Designing a minibinder against an Acinetobacter DUF3969 protein

The target was a DUF3969 family protein from Acinetobacter.

Target sequence: MKLETLNKNAEFYIASLALGVLEGMQQGVISPEAGIWSLARPSFSNEVLKSTIISDDLKYVIACFDEIDALSSFDGGEVRQQQMINELKEKCLRCLKVIDYKNIDMKMTSSINDE

Starting binder sequence: LSAELRAKFREAMALVEEAHDSPDPARRRELFEQVVAKLRGILAGEKRKHGRPSPEAVALAVRHGVKAYLLAFGKKGAPPTPEQTEEVTRLLFQ

All structures and binding effects described here were model predictions, and experiments might tell a different story.

The first candidate made the swap R6E in the starting design, which served as the initial reference. In the binder's first helix, Arg6 lay against the target's Ala63 and formed a salt bridge with its Glu67. Predicted binding was far weaker, and the binder could not be placed reliably on the target. The reversed charge probably turned attraction to Glu67 into repulsion.

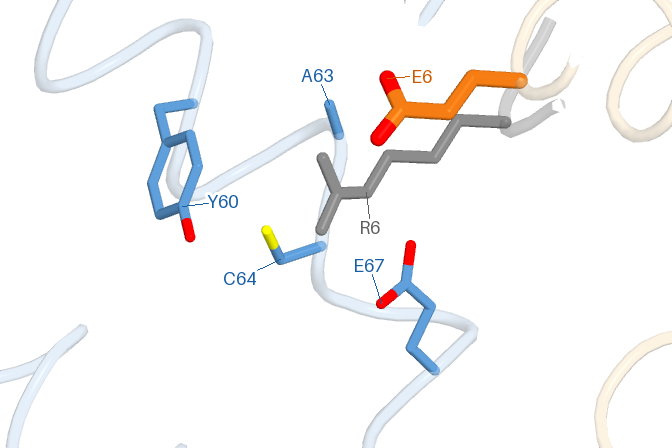
R6E, with the old side chain in gray, the new one in orange, and target residues Tyr60, Ala63, Cys64 and Glu67 in blue. Dashes in these pictures mark polar contacts in a single prediction; a bond that most other predictions lack is treated as absent in the text.

Next came D21L with A59Q. Binder Asp21 had a salt bridge to target Arg41, while Ala59, in the binder's third helix, rested on target Ala70 and Phe74. The pair ranked far lower and gave no trustworthy complex. Either the lost charge pair or crowding by glutamine could have been responsible.

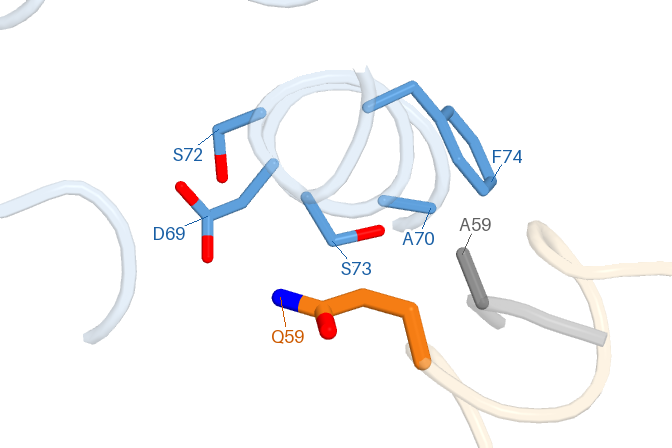
A59Q beside target residues Asp69, Ala70, Ser73 and Phe74.

L91R changed a leucine in the binder's fourth helix that had no consistent contact with the target. Predicted binding was essentially unchanged, and the swap was not kept. The arginine also stayed clear of the interface, which likely explained its lack of effect.

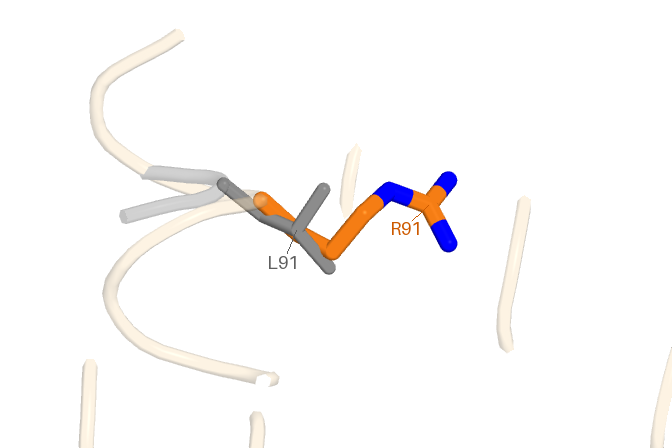
L91R, with no target residue near enough to show.

P55E and L60F were tried together in the third helix, where Pro55 touched target Phe74 and Leu60 sat against target Asp66, Glu67 and Ala70. This candidate came out behind in the prediction. Glu55 found no lasting partner, while Phe60 kept leucine's neighbours. Binder His64 lost its hydrogen bond to Asp66, and binder Met13 and Ala59 lost touch with target Ala40 and Ala70, respectively. The larger ring may have shifted the fit, though losing proline could also have mattered.

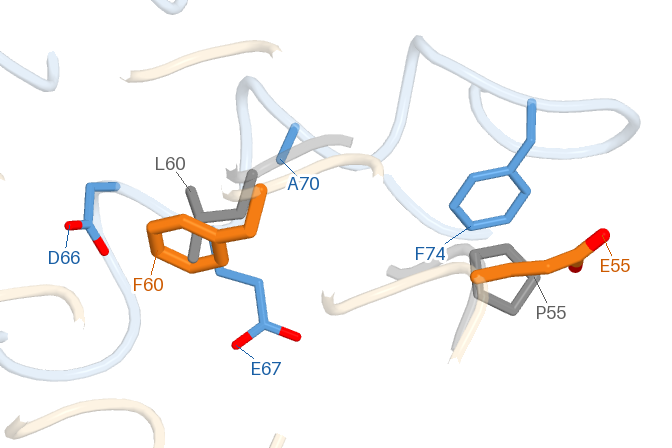
L60F and P55E with target residues Asp66, Glu67, Ala70 and Phe74.

Another candidate combined M13F and R63S. In the first helix, Met13 nestled among the target's Trp37, Ala40, Pro42 and Asp66. In the third, Arg63 touched target Ala70 and formed a salt bridge with target Asp69. Predicted binding improved, and this became the reference. Phe13 kept methionine's contacts and also reached target Ile36, while Ser63 retained only Ala70. An aromatic ring plausibly filled the largely nonpolar patch better, although neither swap was tested alone.

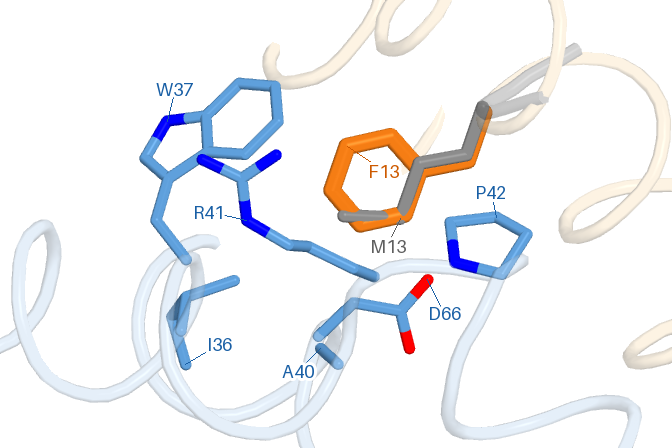
M13F among target residues Ile36, Trp37, Ala40, Pro42 and Asp66.

E17N altered a first-helix glutamate that lay against target Trp37 and Pro42, formed a salt bridge with Arg41, and hydrogen bonded to both the backbone and side chain of Ser43. The result was a much poorer predicted binder. Asn17 managed only a hydrogen bond to Arg41 and contact with Pro42. Binder Arg10 also lost its hydrogen bond to target Asn46, and binder Phe13 and Leu60 came away from target Asp66. Asparagine apparently lacked the reach and charge to hold this network together.

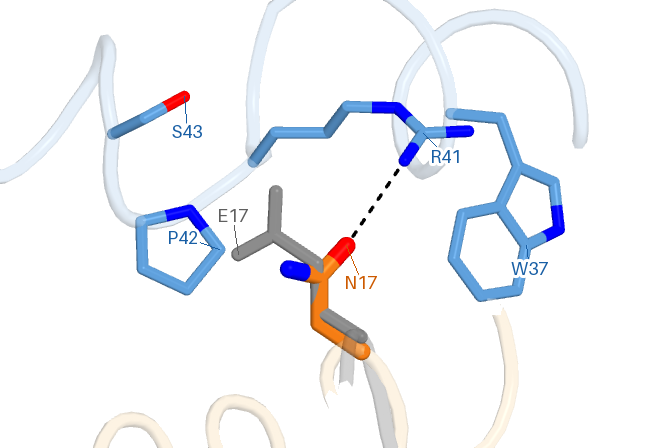
E17N facing target residues Trp37, Arg41, Pro42 and Ser43.

F13W enlarged the binder's new ring, which touched target Ile36, Trp37, Ala40, Pro42 and Asp66. It ranked lower than the reference. Trp13 hydrogen bonded to the backbone of Ala40 but no longer packed against that residue or Asp66. The hydrogen bond from binder Arg10 to target Asn46 disappeared, as did the packing of binder Glu17 against target Ser43. Tryptophan was probably too bulky to fit without disturbing its neighbours.

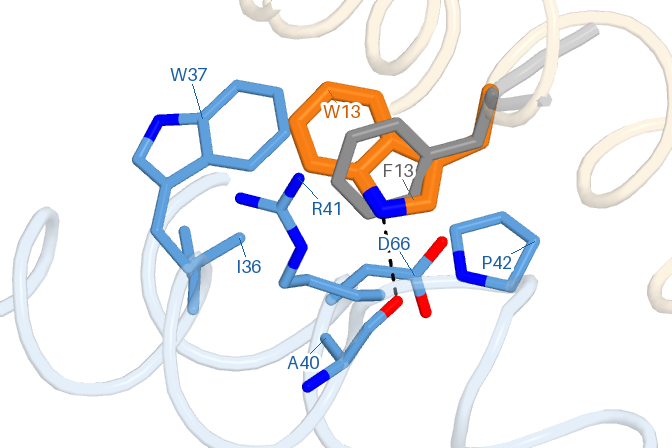
F13W with target residues Ile36, Trp37, Ala40, Pro42 and Asp66.

A14V and S63I put branched side chains where binder Ala14 met target Pro42 and binder Ser63 met target Ala70. Predicted binding was weaker. Both new residues kept the same partners, and elsewhere the binder even gained contacts, including a salt bridge from its Lys67 to target Glu33. The contacts did not explain the decline.

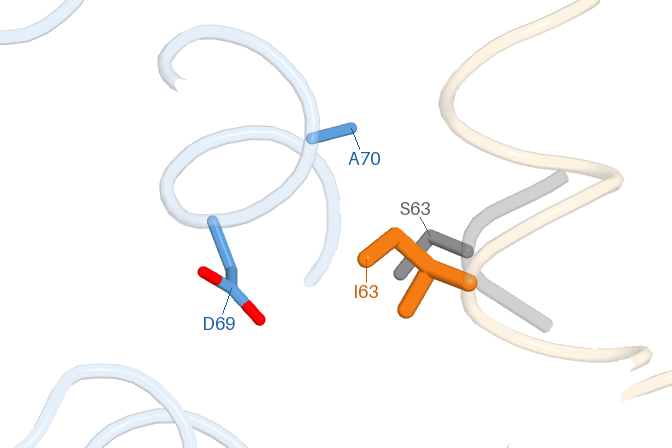
S63I next to target residues Asp69 and Ala70.

A59Q then appeared alone, replacing the binder alanine that rested on target Ala70 and Phe74. The candidate ranked about level with the reference, which stayed in place. Gln59 touched only Phe74, binder Leu60 lost Ala70, and binder Lys67 picked up target Ile36. This tolerance pointed to D21L, and the lost bridge to target Arg41, as the likelier cause of the earlier pair's large drop, although the reference had changed in between.

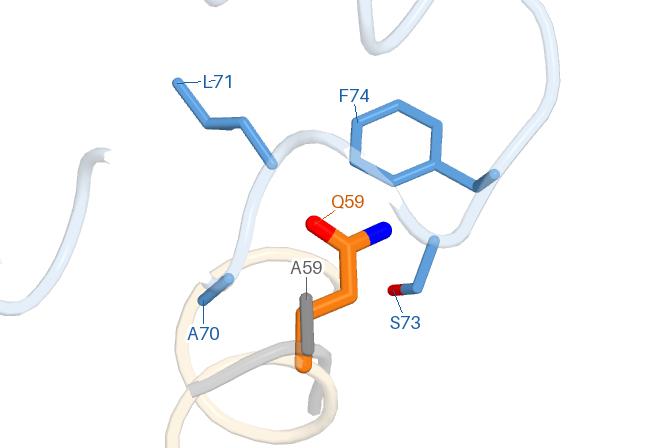
A59Q near target residues Ala70, Leu71, Ser73 and Phe74.

The next swaps were R10M and E56D. Arg10, in the first helix, hydrogen bonded to target Asn46 and leaned on target Leu49, while Glu56, in the third, lay along target Arg80 in a salt bridge. Together they reduced predicted binding. Met10 touched target Pro42 and Ser45 instead, Asp56 kept the bridge without the packing, and binder Leu60 lost target Ala70. The missing hydrogen bond, the shorter acid or both may have loosened the interface.

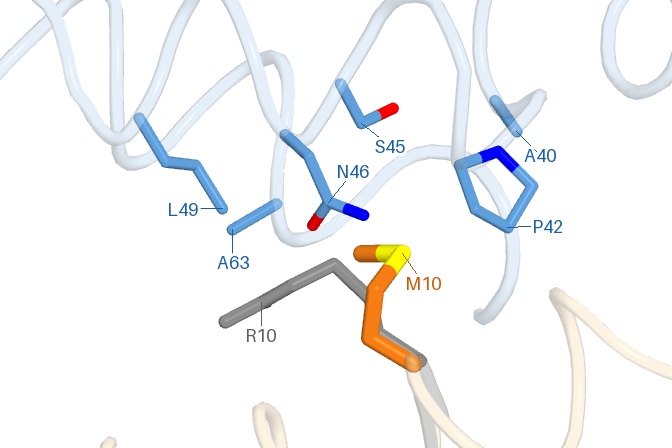
R10M with target residues Pro42, Ser45, Asn46 and Leu49.

E17F placed an aromatic ring where the binder's glutamate engaged target Trp37, Arg41, Pro42 and Ser43. It came out far behind in the prediction, with no dependable bound arrangement. Phenylalanine's side chain could supply neither the salt bridge nor the hydrogen bonds. Taken with E17N, this suggested that the site called for glutamate's particular polar chemistry.

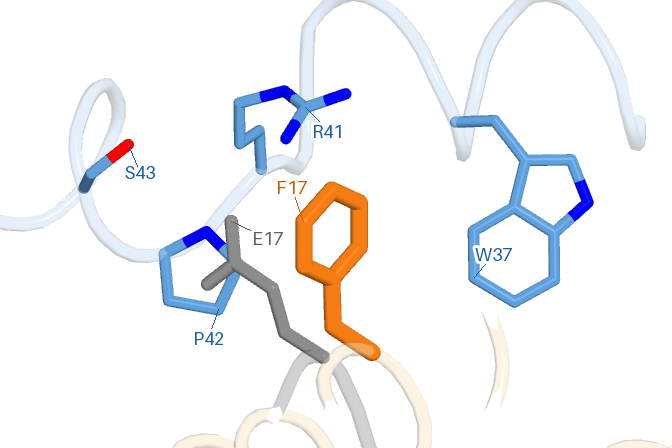
E17F alongside target residues Trp37, Arg41, Pro42 and Ser43.

L1M changed the loop residue at the very start of the binder, where leucine touched target Glu67. This candidate ranked higher and was carried forward as the reference. Met1 touched the same glutamate, and the only addition was a contact between binder Lys67 and target Ile36. Flexible methionine may have settled more comfortably, but the contacts offered no clear explanation.

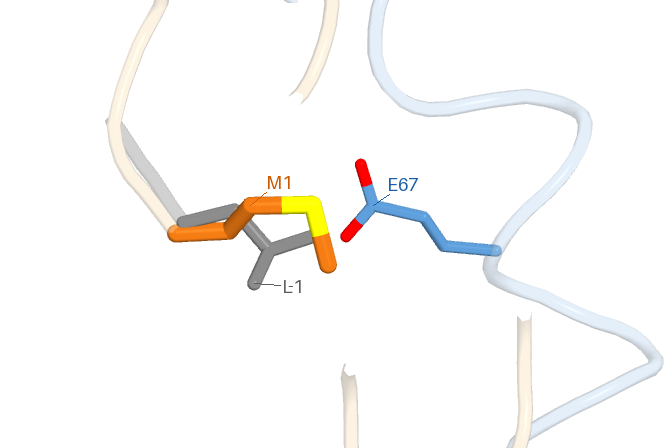
L1M beside target residue Glu67.

E33L and K67R followed. The binder's own Glu33, in its second helix, had no regular partner on the target, and Lys67, in its third, touched target Ile36. Predicted binding was stronger, so both swaps entered the reference. Leu33 remained off the interface, whereas Arg67 lay against target Ile36 and Trp37 and formed a salt bridge with the target's Glu33. Arginine's long reach and flat, charged tip made it the more plausible contributor, but an indirect effect of Leu33 could not be excluded.

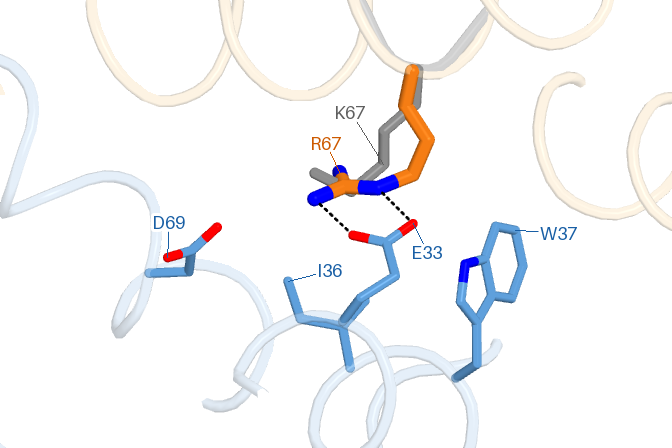
K67R with target residues Glu33, Ile36, Trp37 and Asp69.

R6S was paired with H20L in the first helix. Arg6 still touched target Ala63 and bridged to target Glu67, and His20 rested against target Trp37. The candidate ranked far lower. Ser6 only grazed Ala63, while Leu20 stayed on Trp37. Binder Phe13 lost a contact with target Arg41, and binder Arg67 lost Trp37. The missing salt bridge seemed the likeliest cause, though the pairing left room for doubt.

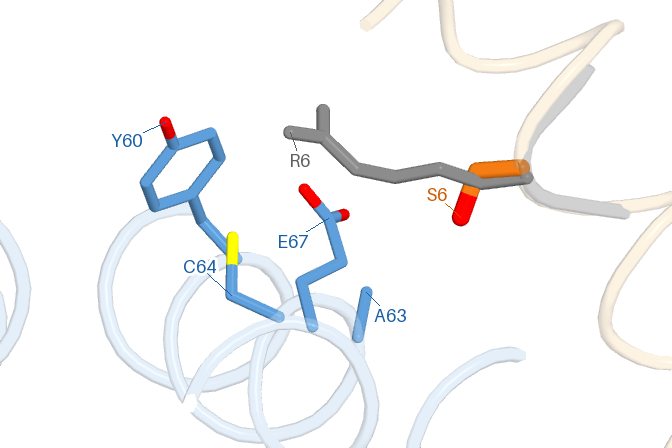
R6S near target residues Tyr60, Ala63, Cys64 and Glu67.

The following candidate carried R6S alone, removing the same arginine from target Ala63 and Glu67 while keeping binder His20. Predicted binding was again greatly reduced, and this time no convincing complex emerged. The serine swap was therefore enough for a large drop, probably because a short, neutral side chain could not replace the charge pair.

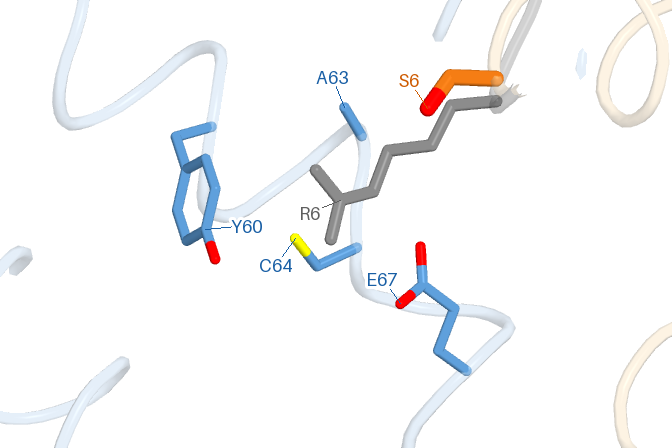
R6S overlaid on the reference's pose, with target residues Tyr60, Ala63, Cys64 and Glu67.

A14M and L60Y enlarged binder Ala14, which touched target Pro42, and binder Leu60, which touched target Asp66 and Glu67. This made a poorer predicted binder. Both positions kept their partners, and the new tyrosine added a hydrogen bond to Asp66. However, binder His64 switched its hydrogen bond from that aspartate's side chain to its backbone, binder Arg10 lost target Asn46, and binder Phe13 lost target Arg41. Extra bulk may have displaced useful interactions, though neither swap could be singled out.

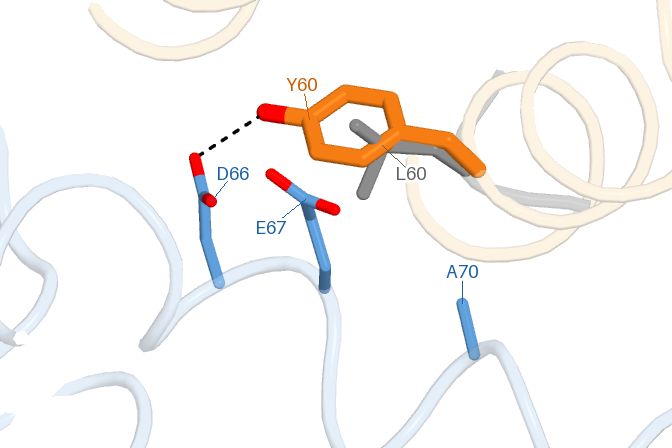
L60Y against target residues Asp66, Glu67 and Ala70.

R6V and R10K replaced two binder arginines, the first contacting target Ala63 and Glu67, the second target Pro42, Asn46 and Leu49. In the prediction, the pair came out far behind, and the binder's placement was uncertain. Lysine preserved the charge at position 10, but valine could not form a salt bridge to Glu67. Given the other swaps at position 6, R6V was the stronger suspect.

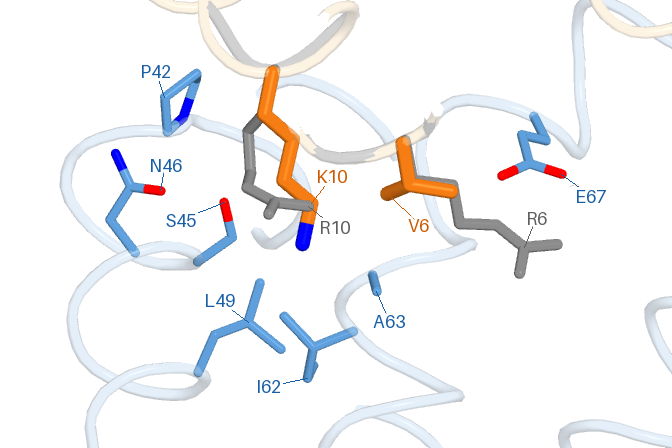
R10K and R6V overlaid on the reference's pose, with target residues including Pro42, Asn46, Leu49, Ala63 and Glu67.

F13W returned alongside L60A. Binder Phe13 now touched target Ile36, Trp37, Ala40, Arg41, Pro42 and Asp66, and binder Leu60 covered target Asp66 and Glu67. Predicted binding was much weaker, with no reliable structure of the complex to inspect. Trimming leucine may have left a gap that compounded tryptophan's awkward fit.

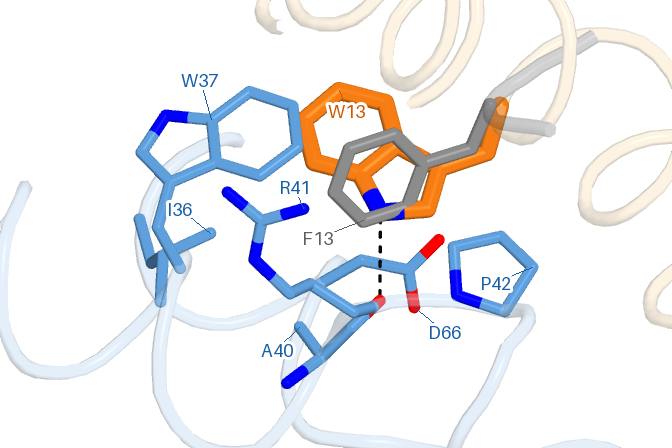
F13W amid target residues Ile36, Trp37, Ala40, Arg41, Pro42 and Asp66.

F13W was also combined with H20A, changing the phenylalanine in that same patch and the binder histidine lying on target Trp37. The candidate ranked far lower than the reference. Trp13 again touched target Ile36, Trp37 and Pro42 and hydrogen bonded to the Ala40 backbone, and Ala20 still reached Trp37. Binder Arg10, Glu56 and Arg67 lost their packing against target Pro42, Arg80 and Ile36, respectively. Such scattered losses suggested a shift across the interface, perhaps worsened by alanine's smaller surface.

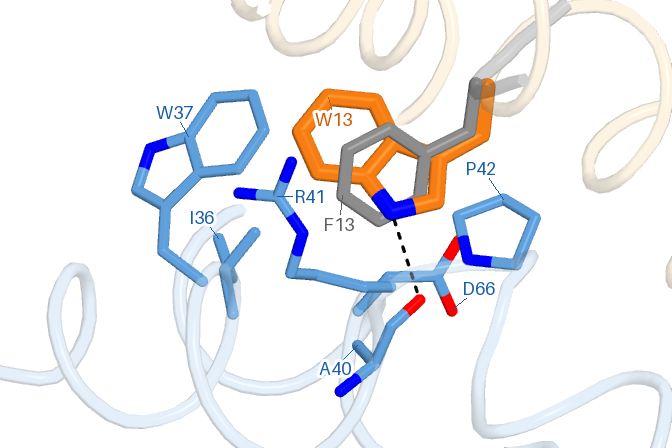
F13W shown with target residues Ile36, Trp37, Ala40, Arg41 and Pro42.

The best design overall was the reference carrying L1M, M13F, E33L, R63S and K67R. It ranked far higher than the starting design, and its interface was predicted with confidence.

Final binder sequence: MSAELRAKFREAFALVEEAHDSPDPARRRELFLQVVAKLRGILAGEKRKHGRPSPEAVALAVSHGVRAYLLAFGKKGAPPTPEQTEEVTRLLFQ

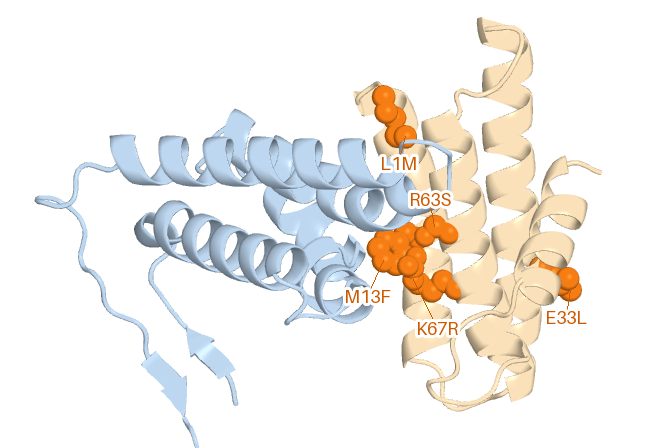
The final complex, with the target in pale blue, the binder in pale orange, and side chains changed from the start as orange spheres.

Against this target, the predictions favored a binder whose first and third helices combined snug packing with matched charges. On the first helix, the clearest needs were arginine at position 6, paired with target Glu67, and glutamate at 17, engaging target Arg41 and Ser43. Phenylalanine at 13 suited the patch around target Ile36, Trp37 and Pro42. Evidence from paired swaps also supported keeping binder Arg10 for target Asn46 and binder Asp21 for target Arg41.

On the third helix, the favored design placed Glu56 against target Arg80, Leu60 and His64 against target Asp66, and Arg67 against target Glu33 and Trp37, though none was tested in isolation. Methionine was preferred to leucine at binder position 1, while glutamine at 59 and arginine at 91 made little difference. The predictions argued against giving up the charges at binder positions 6 and 17, against tryptophan at 13 and, more tentatively, against enlarging Ala14 or replacing Leu60 with either an aromatic ring or alanine.